# Shaping a minibinder against a Nocardia sigma-70 region 4 protein

Our target was an RNA polymerase sigma-70 region 4 domain-containing protein from Nocardia, or possibly one domain of it.

Target sequence: MPVVSPVVRVSGDISLVDCPPRSVRLPLPAADVLTAAARGRRPAIAELLRFTRVFVTGYCRAGLGTIRLSDELAVQVCEAVVGGWPAAHAAGRDFLEFAYSTARRAVRVCRYEVPSCSPLTPLTDLQREIVTLRVVLGLSVSETAAALRIPMLEVHRDSGRALKTLSARPHRRIA

We began with this 63-residue minibinder: MTKEEFKNLLDFLKSVFEKMGLDFKDVEKEAEKILAESKEEKEVTDAGLEQLFIALRKAFFRN

Folding the sequences together gives this model.
Amino acid sequence: MPVVSPVVRVSGDISLVDCPPRSVRLPLPAADVLTAAARGRRPAIAELLRFTRVFVTGYCRAGLGTIRLSDELAVQVCEAVVGGWPAAHAAGRDFLEFAYSTARRAVRVCRYEVPSCSPLTPLTDLQREIVTLRVVLGLSVSETAAALRIPMLEVHRDSGRALKTLSARPHRRIA
Amino acid sequence: MTKEEFKNLLDFLKSVFEKMGLDFKDVEKEAEKILAESKEEKEVTDAGLEQLFIALRKAFFRN
């Protein structure tokens, strides 16, 4: 049952990205680091930036499907998230919810202007987001629930439904 | 998850990676190992699925 358990090991520093990470995901900074970053403490901001770059880059790539455009967008989104965190923190927002909603908004604008997306999966929009956060980004159930502002039970249940749907039949290939 | 379901999931993931221009070879190698390790079982275990997702993330974020 300890599915993503080993990730909680040790320092969790971004400079350890070449170390043996089980999930290739940096852990979310602790609450005191998030608070210190909101107060302008430079080491905390650096730690937050390292996490945010990975999170936002992965989300943008999954959402846009092209590395060039997604990485350009991710730079802008990362700056918006880290720069906007003091105000969001003061407003009582959860960091993952804030980062996720910021990235999601940016990706939606880009997809509207560049209609390259194909409606290829039978997943609901929520299930797609859950799969992206849980599978691609490696967020825990609780982290995913916080980002999406839904109950953990719903994350768990829809994760299972999504995987069952994706594995139930051969998928059409688009040449 | 049955082995057939696992293979269907792999096909889906491969198509996503191909659309993104990402290399899927290492994920395929891991998937073959997972299937070989479950050769005498009807299903791929949750642990096997986790191994697949770890390989997927490594390939997705390969720098």
């Amino acid at each position: 049952m300890p599915v993503v358990s080993p990730v909680v090991r040790v320092s969790g520093d971004i400079s350890l990205v070449d170390c043996p990470p089980r999930s290739v995901r940096l852990p979310l900074p602790a609450a005191d680091v998030l608070t210190a970053a909101a107060r302008g403490r430079r080491p905390a901001i650096a730690e937050l930036l390292r996490f945010t770059r990975v999170f936002v880059t992965g989300y943008c790539r999954a959402g846009l499907g092209t590395i060039r455009l997604s990485d350009e967008l991710a730079v802008q989104v990362c700056e918006a998230v880290v720069g906007g965190w003091p105000a969001a923190h003061a407003a009582g927002r959860d960091f993952l919810e804030f980062a996720y909603s910021t990235a999601r908004r940016a990706v939606r604008v880009c997809r509207y202007e560049v209609p390259s997306c194909s409606p290829l999966t039978p997943l609901t929009d929520l299930q797609r987001e859950i799969v992206t956060l849980r599978v691609v980004l490696g967020l825990s159930v609780s982290e995913t629930a916080a980002a999406l502002r839904i109950p953990m039970l719903e994350v768990h249940r829809d994760s299972g439904r999504a995987l069952k749907t994706l594995s139930a039949r051969p998928h059409r290939r688009i040449a | 998850m049955t082995k057939e379901e696992f293979k269907n999931l792999l096909d889906f993931l491969k198509s996503v990676f191909e659309k993104m221009g990402l290399d899927f070879k290492d994920v395929e190698k891991e998937a073959e190992k997972i299937l070989a390790e479950s050769k005498e079982e009807k299903e791929v275990t949750d642990a096997g699925l986790e191994q697949l997702f770890i390989a997927l993330r490594k390939a997705f974020f390969r720098n």

The site was largely helical, taking in the target's V54 to I67, R134 to G138, and the area around L166 and S167. The binder approached it with helices 1 and 3 and neighboring loops. Every structure and binding outcome here came from computation, with nothing measured. A script chose the replacements, and each mutant was compared with the working design, the best one so far.

## 1. L9T+K19L+K58W

On the binder's first helix, L9 rested against target L166 and S167, and K19 against L120. K58, on helix 3, had no steady partner. Predicted affinity fell sharply, and the binder could not be placed reliably. Losing leucine's hydrophobic contact may have hurt, but the three effects could not be separated.

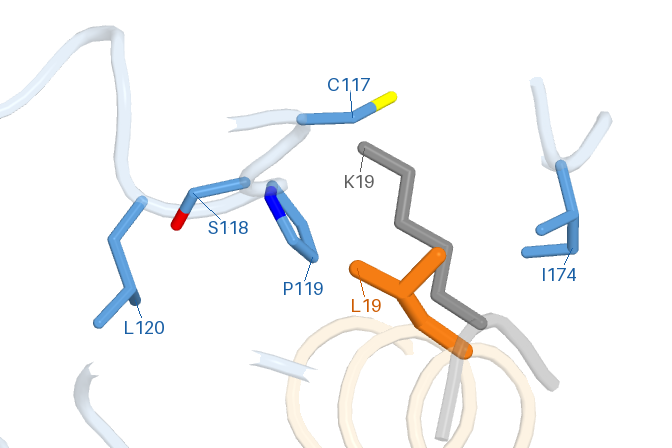
K19L near target P119 and L120, with the old side chain gray, the new one orange and target residues blue. Here and below, any dashes link polar atoms that lie close in one sampled model; the text goes by what most predictions agree on, which may be fewer bonds.

## 2. F12K

The binder's F12, also on helix 1, lay against target L166. With lysine there, predicted affinity was essentially unchanged, and we kept the starting design. K12 only grazed target P119 and L166. Elsewhere, binder E4 gained a salt bridge to target R169, while binder I54 left R22. Either the ring contributed little or the salt bridge made up for it.

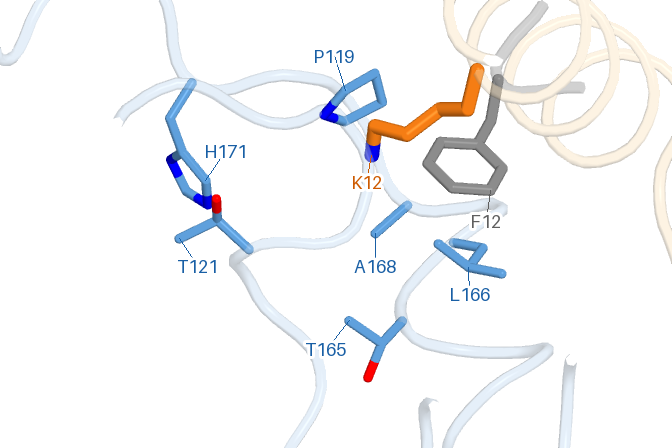
F12K beside target P119, T121 and L166.

## 3. R57M+F61V

On helix 3, binder R57 hydrogen-bonded to the backbone of target R134 and V135 and touched V136 and G138. F61, in the binder's tail, sat against target V54 and G58. This mutant was a poorer predicted binder. In a shifted pose, M57 met target R25, V136 and L137, and V61 kept only V54. Methionine cannot donate arginine's hydrogen bonds, a plausible cost, though the smaller valine may have shared the blame.

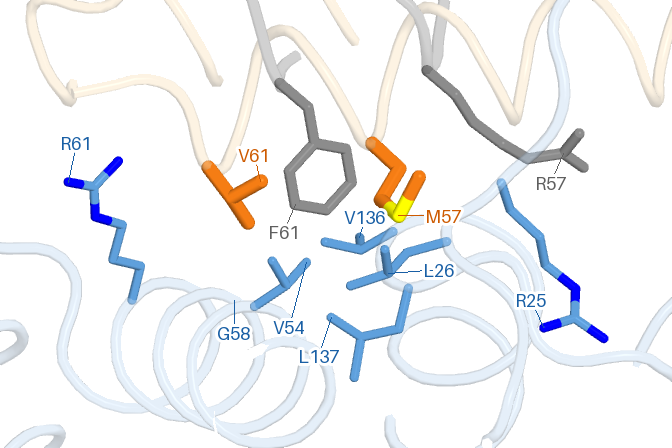
R57M+F61V among target R25, V54, G58, V136 and L137.

## 4. E50N+F60W

Both positions were on the binder's third helix. E50 touched target V3, while F60 nestled among G58, R61, A62 and V136, its backbone hydrogen-bonded to R61. Predicted affinity rose, and this became the working design.

W60 kept the hydrogen bond and the packing against R61, A62 and V136, and N50 brushed target L16, P20 and P21. The broader ring may have covered its patch better, although removing the charge at 50 could also have helped.

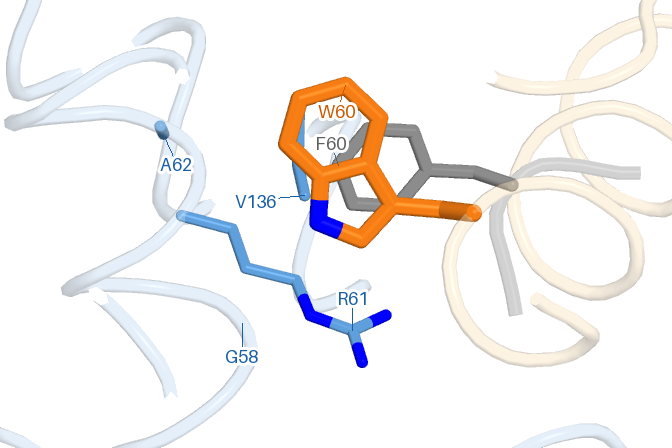
F60W with target G58, R61, A62 and V136.

## 5. F12Y+I54A+F61Q

In the working design, F12 contacted target T121 and L166, I54 had no steady partner, and F61 covered target V54 and G58. The mutant scored far below it and had no dependable pose. Putting a polar amide in place of the ring at 61 was one possible cause among the three.

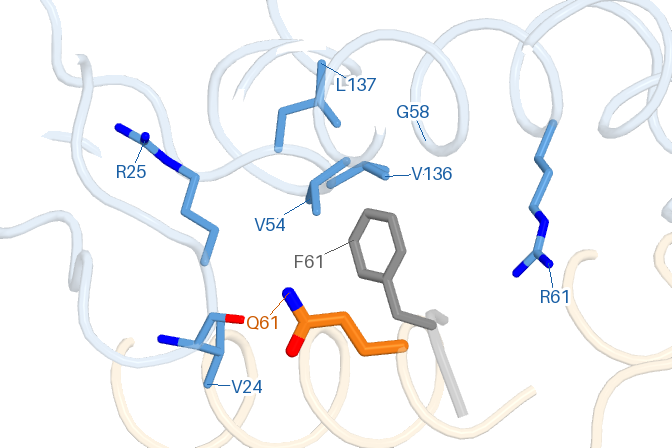
F61Q, laid onto the earlier design's pose, near target V54, G58 and R61.

## 6. R62P

R62, in the binder's tail, made no lasting contact with the target. Proline there was computed to be unfavorable. P62 came only lightly against target R61, so the contacts explained little. Proline restricts the backbone, which may not have suited this version of the tail.

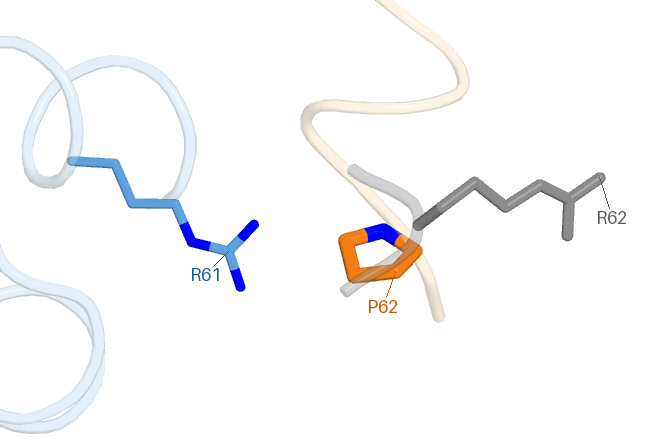
R62P beside target R61.

## 7. F61Q

Here the binder's F61, which leaned on target V54 and G58, was replaced by itself. Predicted affinity dropped steeply, and no reliable pose emerged. So in this background the phenylalanine mattered, probably because a flat hydrophobic ring can lie close to a helix where glycine leaves room.

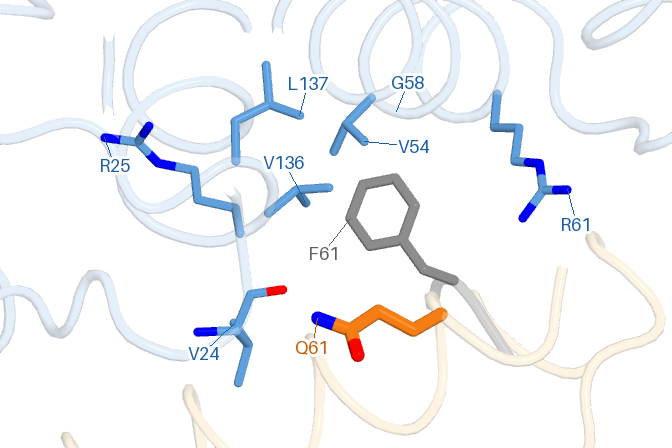
F61Q, superimposed on the earlier design's pose, with target V54, G58 and L137.

## 8. F53M

From helix 3, binder F53 pressed against target L16 and V135. The methionine mutant was a far poorer predicted binder, with no trustworthy placement. Notice that methionine is hydrophobic too. That suggested this patch needed the bulk or rigidity of the ring as well.

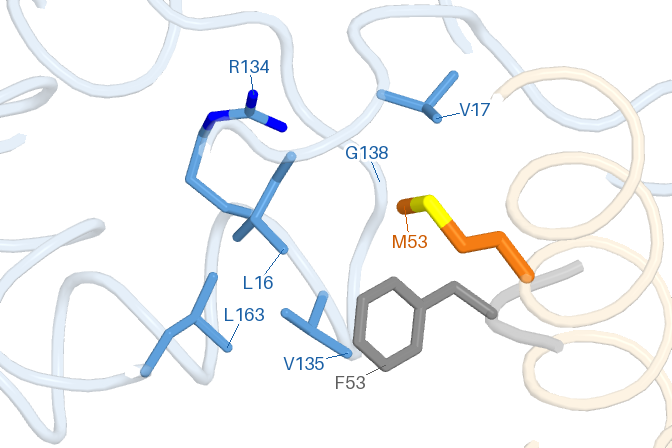
F53M near target L16, V135 and L163.

## 9. E4I+L9M+F61W

Binder E4 skimmed target R173, L9 lay against L166 and S167, and F61 against V54 and G58. The combination was computed to be strongly unfavorable, and its pose was uncertain. Tryptophan may have been too large at 61, but either replacement on helix 1 could have contributed.

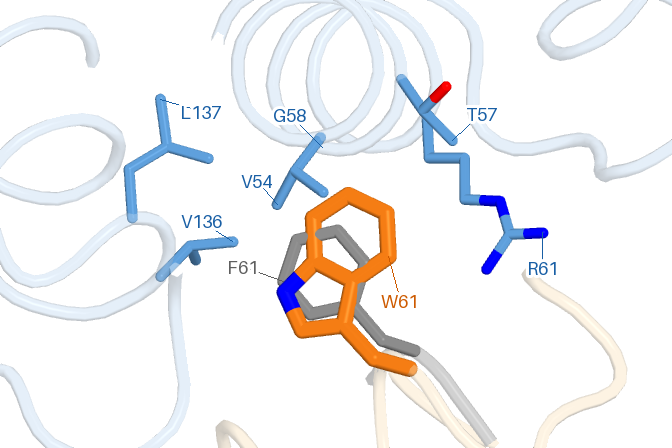
F61W, laid onto the earlier design's pose, near target V54, T57 and G58.

## 10. F12Y+R62P

The binder's F12 sat against target T121 and L166, and R62 had no steady partner. This pair scored below the working design. Y12 kept both contacts, P62 grazed target R61, and binder W60 gained a hydrogen bond to the backbone of target G58. Since R62P alone had been unfavorable, proline was the simpler explanation.

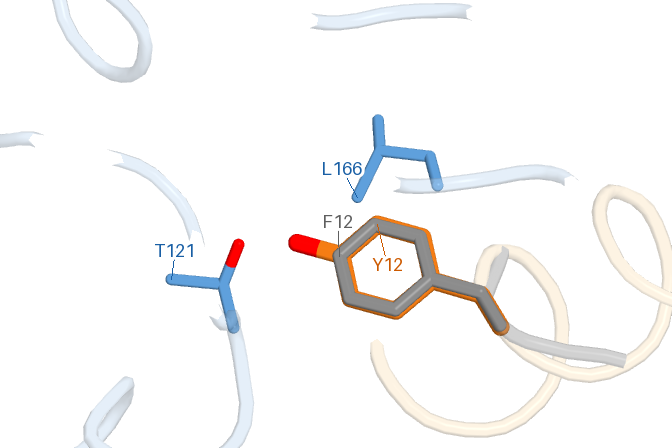
F12Y with target T121 and L166.

## 11. F12I+K19H+L56W

Again we started with binder F12 against target T121 and L166. K19 only brushed target G65, S118 and P119, and L56 just reached V135. Predicted affinity fell a long way.

I12 made faint contact with target P119, L120 and L166, while H19 settled on G65, W56 on V136, and binder M20 on I67. With packing both gained and lost, the contacts did not account for so large a fall.

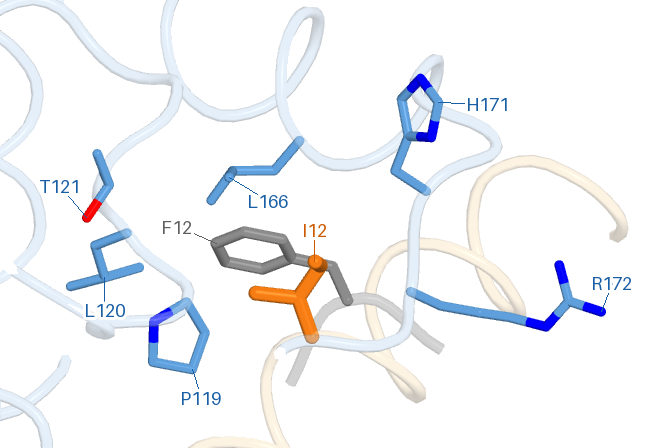
F12I near target P119, L120, T121 and L166.

## 12. F12Y+N50K+W60F

Binder F12 contacted target T121 and L166, and N50 skimmed L16, P20 and P21. W60 lay against target R61, A62 and V136, with a backbone hydrogen bond to R61. The mutant was a poorer predicted binder.

The pose moved, and Y12 hydrogen-bonded to the backbone of target P119. K50 grazed target V17, D18 and P20, and F60 recovered its original contacts. Both gains of mutant 4 could have been undone here, so the smaller ring and the new charge were each suspects.

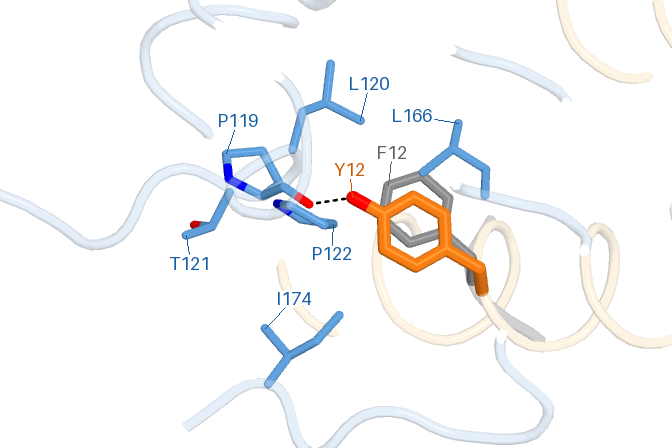
F12Y among target P119, L120, P122 and L166.

## 13. F12Y+K58I+F61Q

Binder F12 rested on target T121 and L166, K58 lightly touched V24, and F61 covered V54 and G58. Predicted affinity rose, and all three replacements entered the working design.

Q61 stayed against target V54 and hydrogen-bonded to its backbone. Y12 kept L166, I58 had no steady partner, and binder L9 lost L166. Binder W60 gained a hydrogen bond to the backbone of target G58, and the backbone of R62 gained one to target R61.

Now recall that F61Q had scored far lower alone, and also with F12Y+I54A. That pointed to K58I, perhaps together with Y12, as letting the tail adopt this hydrogen-bonded arrangement, though K58I was never tried alone.

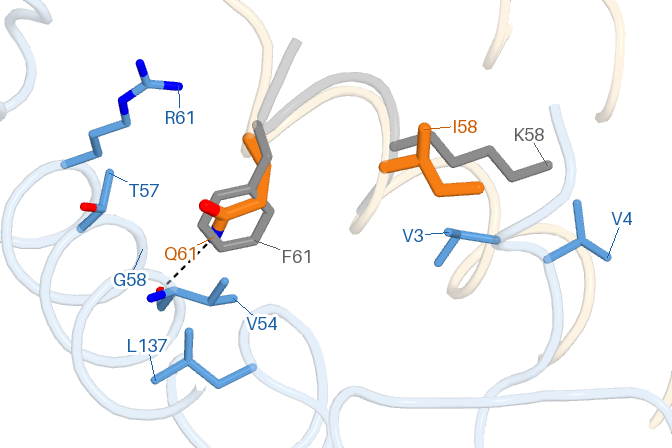
K58I+F61Q with target V3, V54, T57 and G58.

## 14. E5R+L49N+N63E

On helix 1, binder E5 contacted target S167. L49, on helix 3, brushed target L163, and the terminal N63 brushed R61 and D71. This mutant scored far below the working design and could not be positioned with confidence. Reversing the charge at 5 might have hurt, as might making 49 polar or placing an acid near target D71.

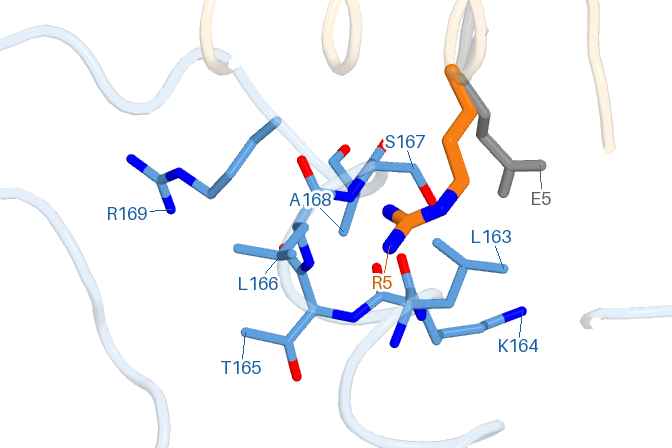
E5R, overlaid on the earlier design's pose, near target K164, S167 and R169.

## 15. A31G+I54A+R62P

A31, on the binder's second helix, had no steady target contact. I54 touched target S23, and the backbone of R62 hydrogen-bonded to target R61. The set was computed to be favorable and was carried forward.

In a shifted pose, P62 lay against target T57 and R61, while G31 and A54 had no steady partners. Binder E5 gained a salt bridge to target K164, N8 a hydrogen bond to the backbone of A168, and N50 a contact with C19. Proline had twice appeared in poorer mutants beside F61, so it may have fitted only the remodelled tail, or depended on its two companions.

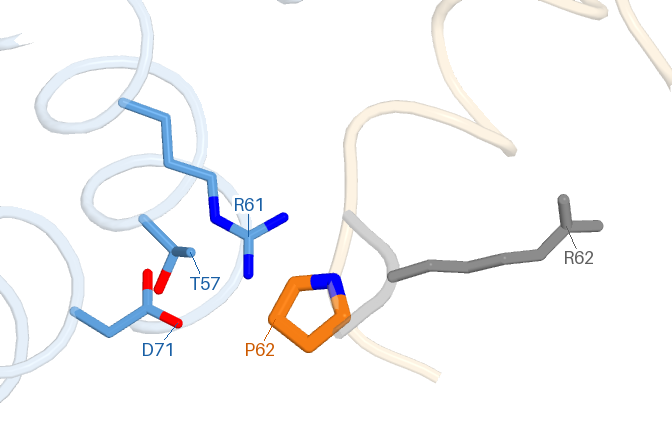
R62P with target T57, R61 and D71.

## 16. T45S

T45 sat in a binder loop without a steady target partner. The mutant scored about level with the working design, and threonine stayed. S45 made no lasting contact either, as suited a small change outside the interface. The new links from binder N8 to target A168 and from N50 to C19 disappeared, suggesting that neither was worth much.

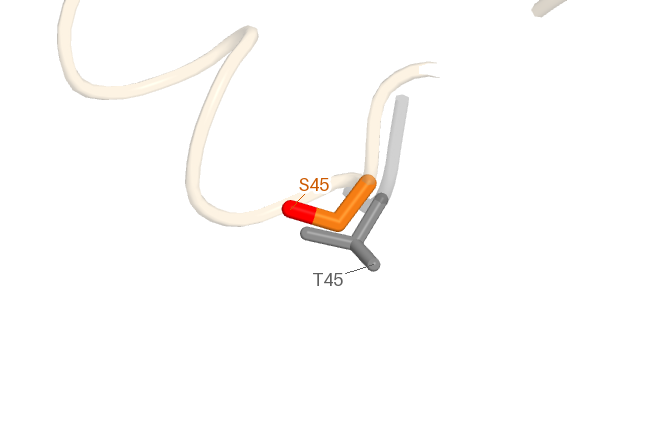
T45S, with no target residue close enough to be drawn.

## 17. N8M+N50V+I58Y

On helix 1, binder N8 hydrogen-bonded to the backbone of target S167 and A168 and also touched R169. N50 contacted target C19, and I58 grazed R25. Predicted affinity fell.

M8 kept only packing against S167, and V50 and Y58 found no steady partners. The pose shifted, and binder R57 and Q61 lost their hydrogen bonds to target R134 and V54. Losing several bonds to the target's backbone was a likely cost, though no single replacement could be blamed.

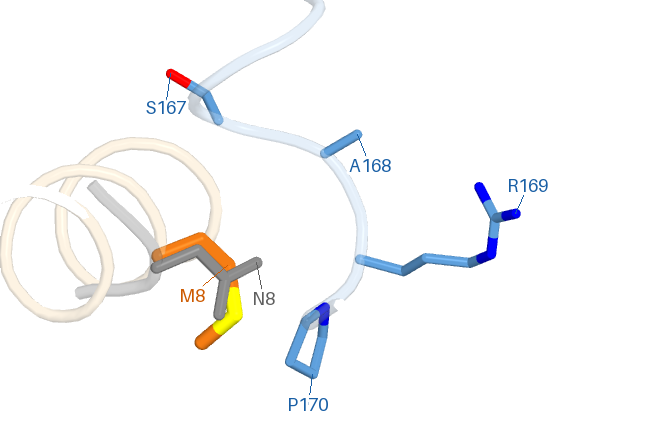
N8M beside target S167, A168 and R169.

## 18. M1S+S15H+N50D

The binder's M1 lay against target S167, S15 on helix 1 had no steady partner, and N50 touched target C19. The result was a poorer predicted binder. None of the new side chains held a contact, and binder R57 lost its hydrogen bond to target R134, although M20 reached I67. That lost bond, the missing methionine or the added negative charge could each have mattered.

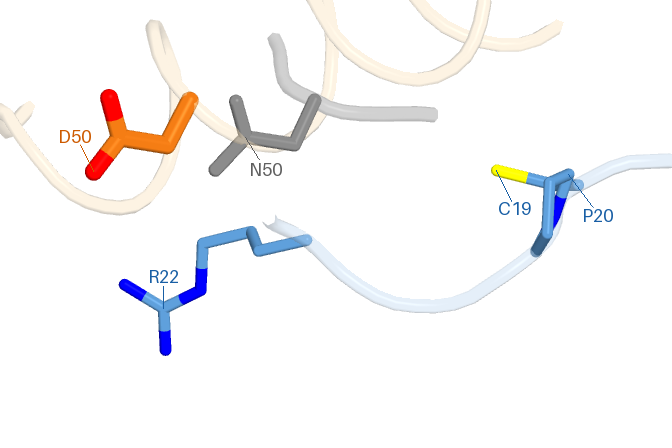
N50D near target C19, P20 and R22.

## 19. Q51R

Q51, on the binder's third helix, had no steady contact with the target. The arginine mutant scored above the working design and replaced it. R51 had no steady contact either, but binder M1 gained target L163 and M20 gained I67, while N50 left C19. The benefit was presumably indirect, and the contacts did not show how it arose.

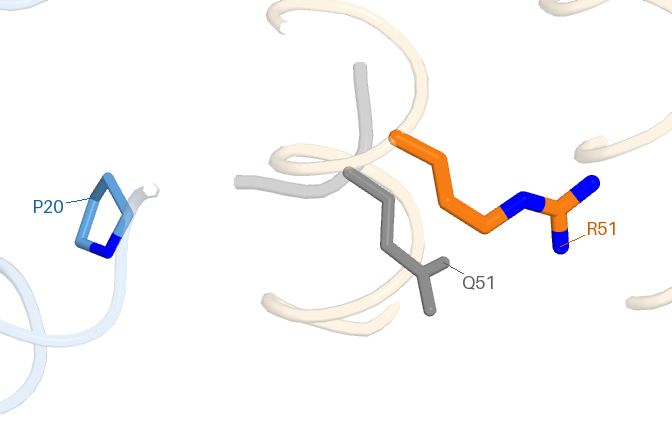
Q51R near target P20.

## What the predictions favored

Mutant 19 was the best design overall, a far better predicted binder than the start, with a confidently modelled interface. It carried F12Y+A31G+E50N+Q51R+I54A+K58I+F60W+F61Q+R62P.

Final sequence: MTKEEFKNLLDYLKSVFEKMGLDFKDVEKEGEKILAESKEEKEVTDAGLNRLFAALRIAWQPN

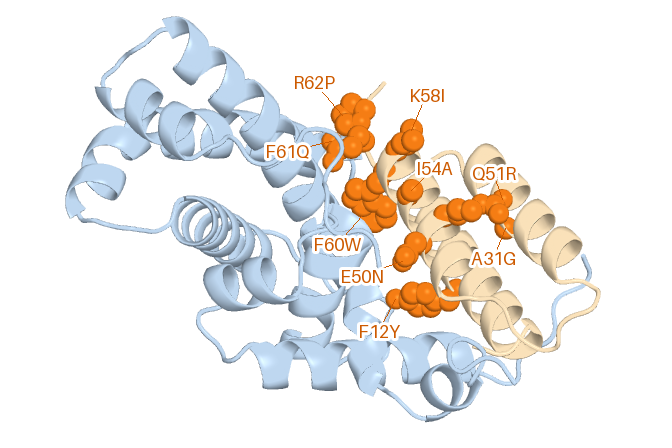
The final complex, with the target pale blue, the binder pale orange and side chains that differ from the start as orange spheres.

So what did this target want? On the binder's third helix, the predictions favored phenylalanine at 53 against target V135, arginine at 57 bonding to the backbone of R134 and V135, and tryptophan at 60 across G58, R61, A62 and V136. Of these, only position 53 was tested alone.

Toward the binder's N-terminus, they favored hydrophobic M1 and L9 around target L163 to S167, an amide at 8 to bond to the backbone of S167, and M20 and L22 against I67. Position 12 ended as tyrosine, though lysine had been tolerated early on.

The binder's tail depended on context. Position 61 did well either as phenylalanine or, alongside Y12 and I58, as a glutamine bonded to target V54. Proline at 62 was part of an improvement only in that later setting.

The predictions argued against methionine at 53 and against introducing glutamine at 61 or proline at 62 alone into the original tail. Less certainly, because other replacements came with them, they also disfavored giving up the hydrogen-bonding side chains at 8 and 57.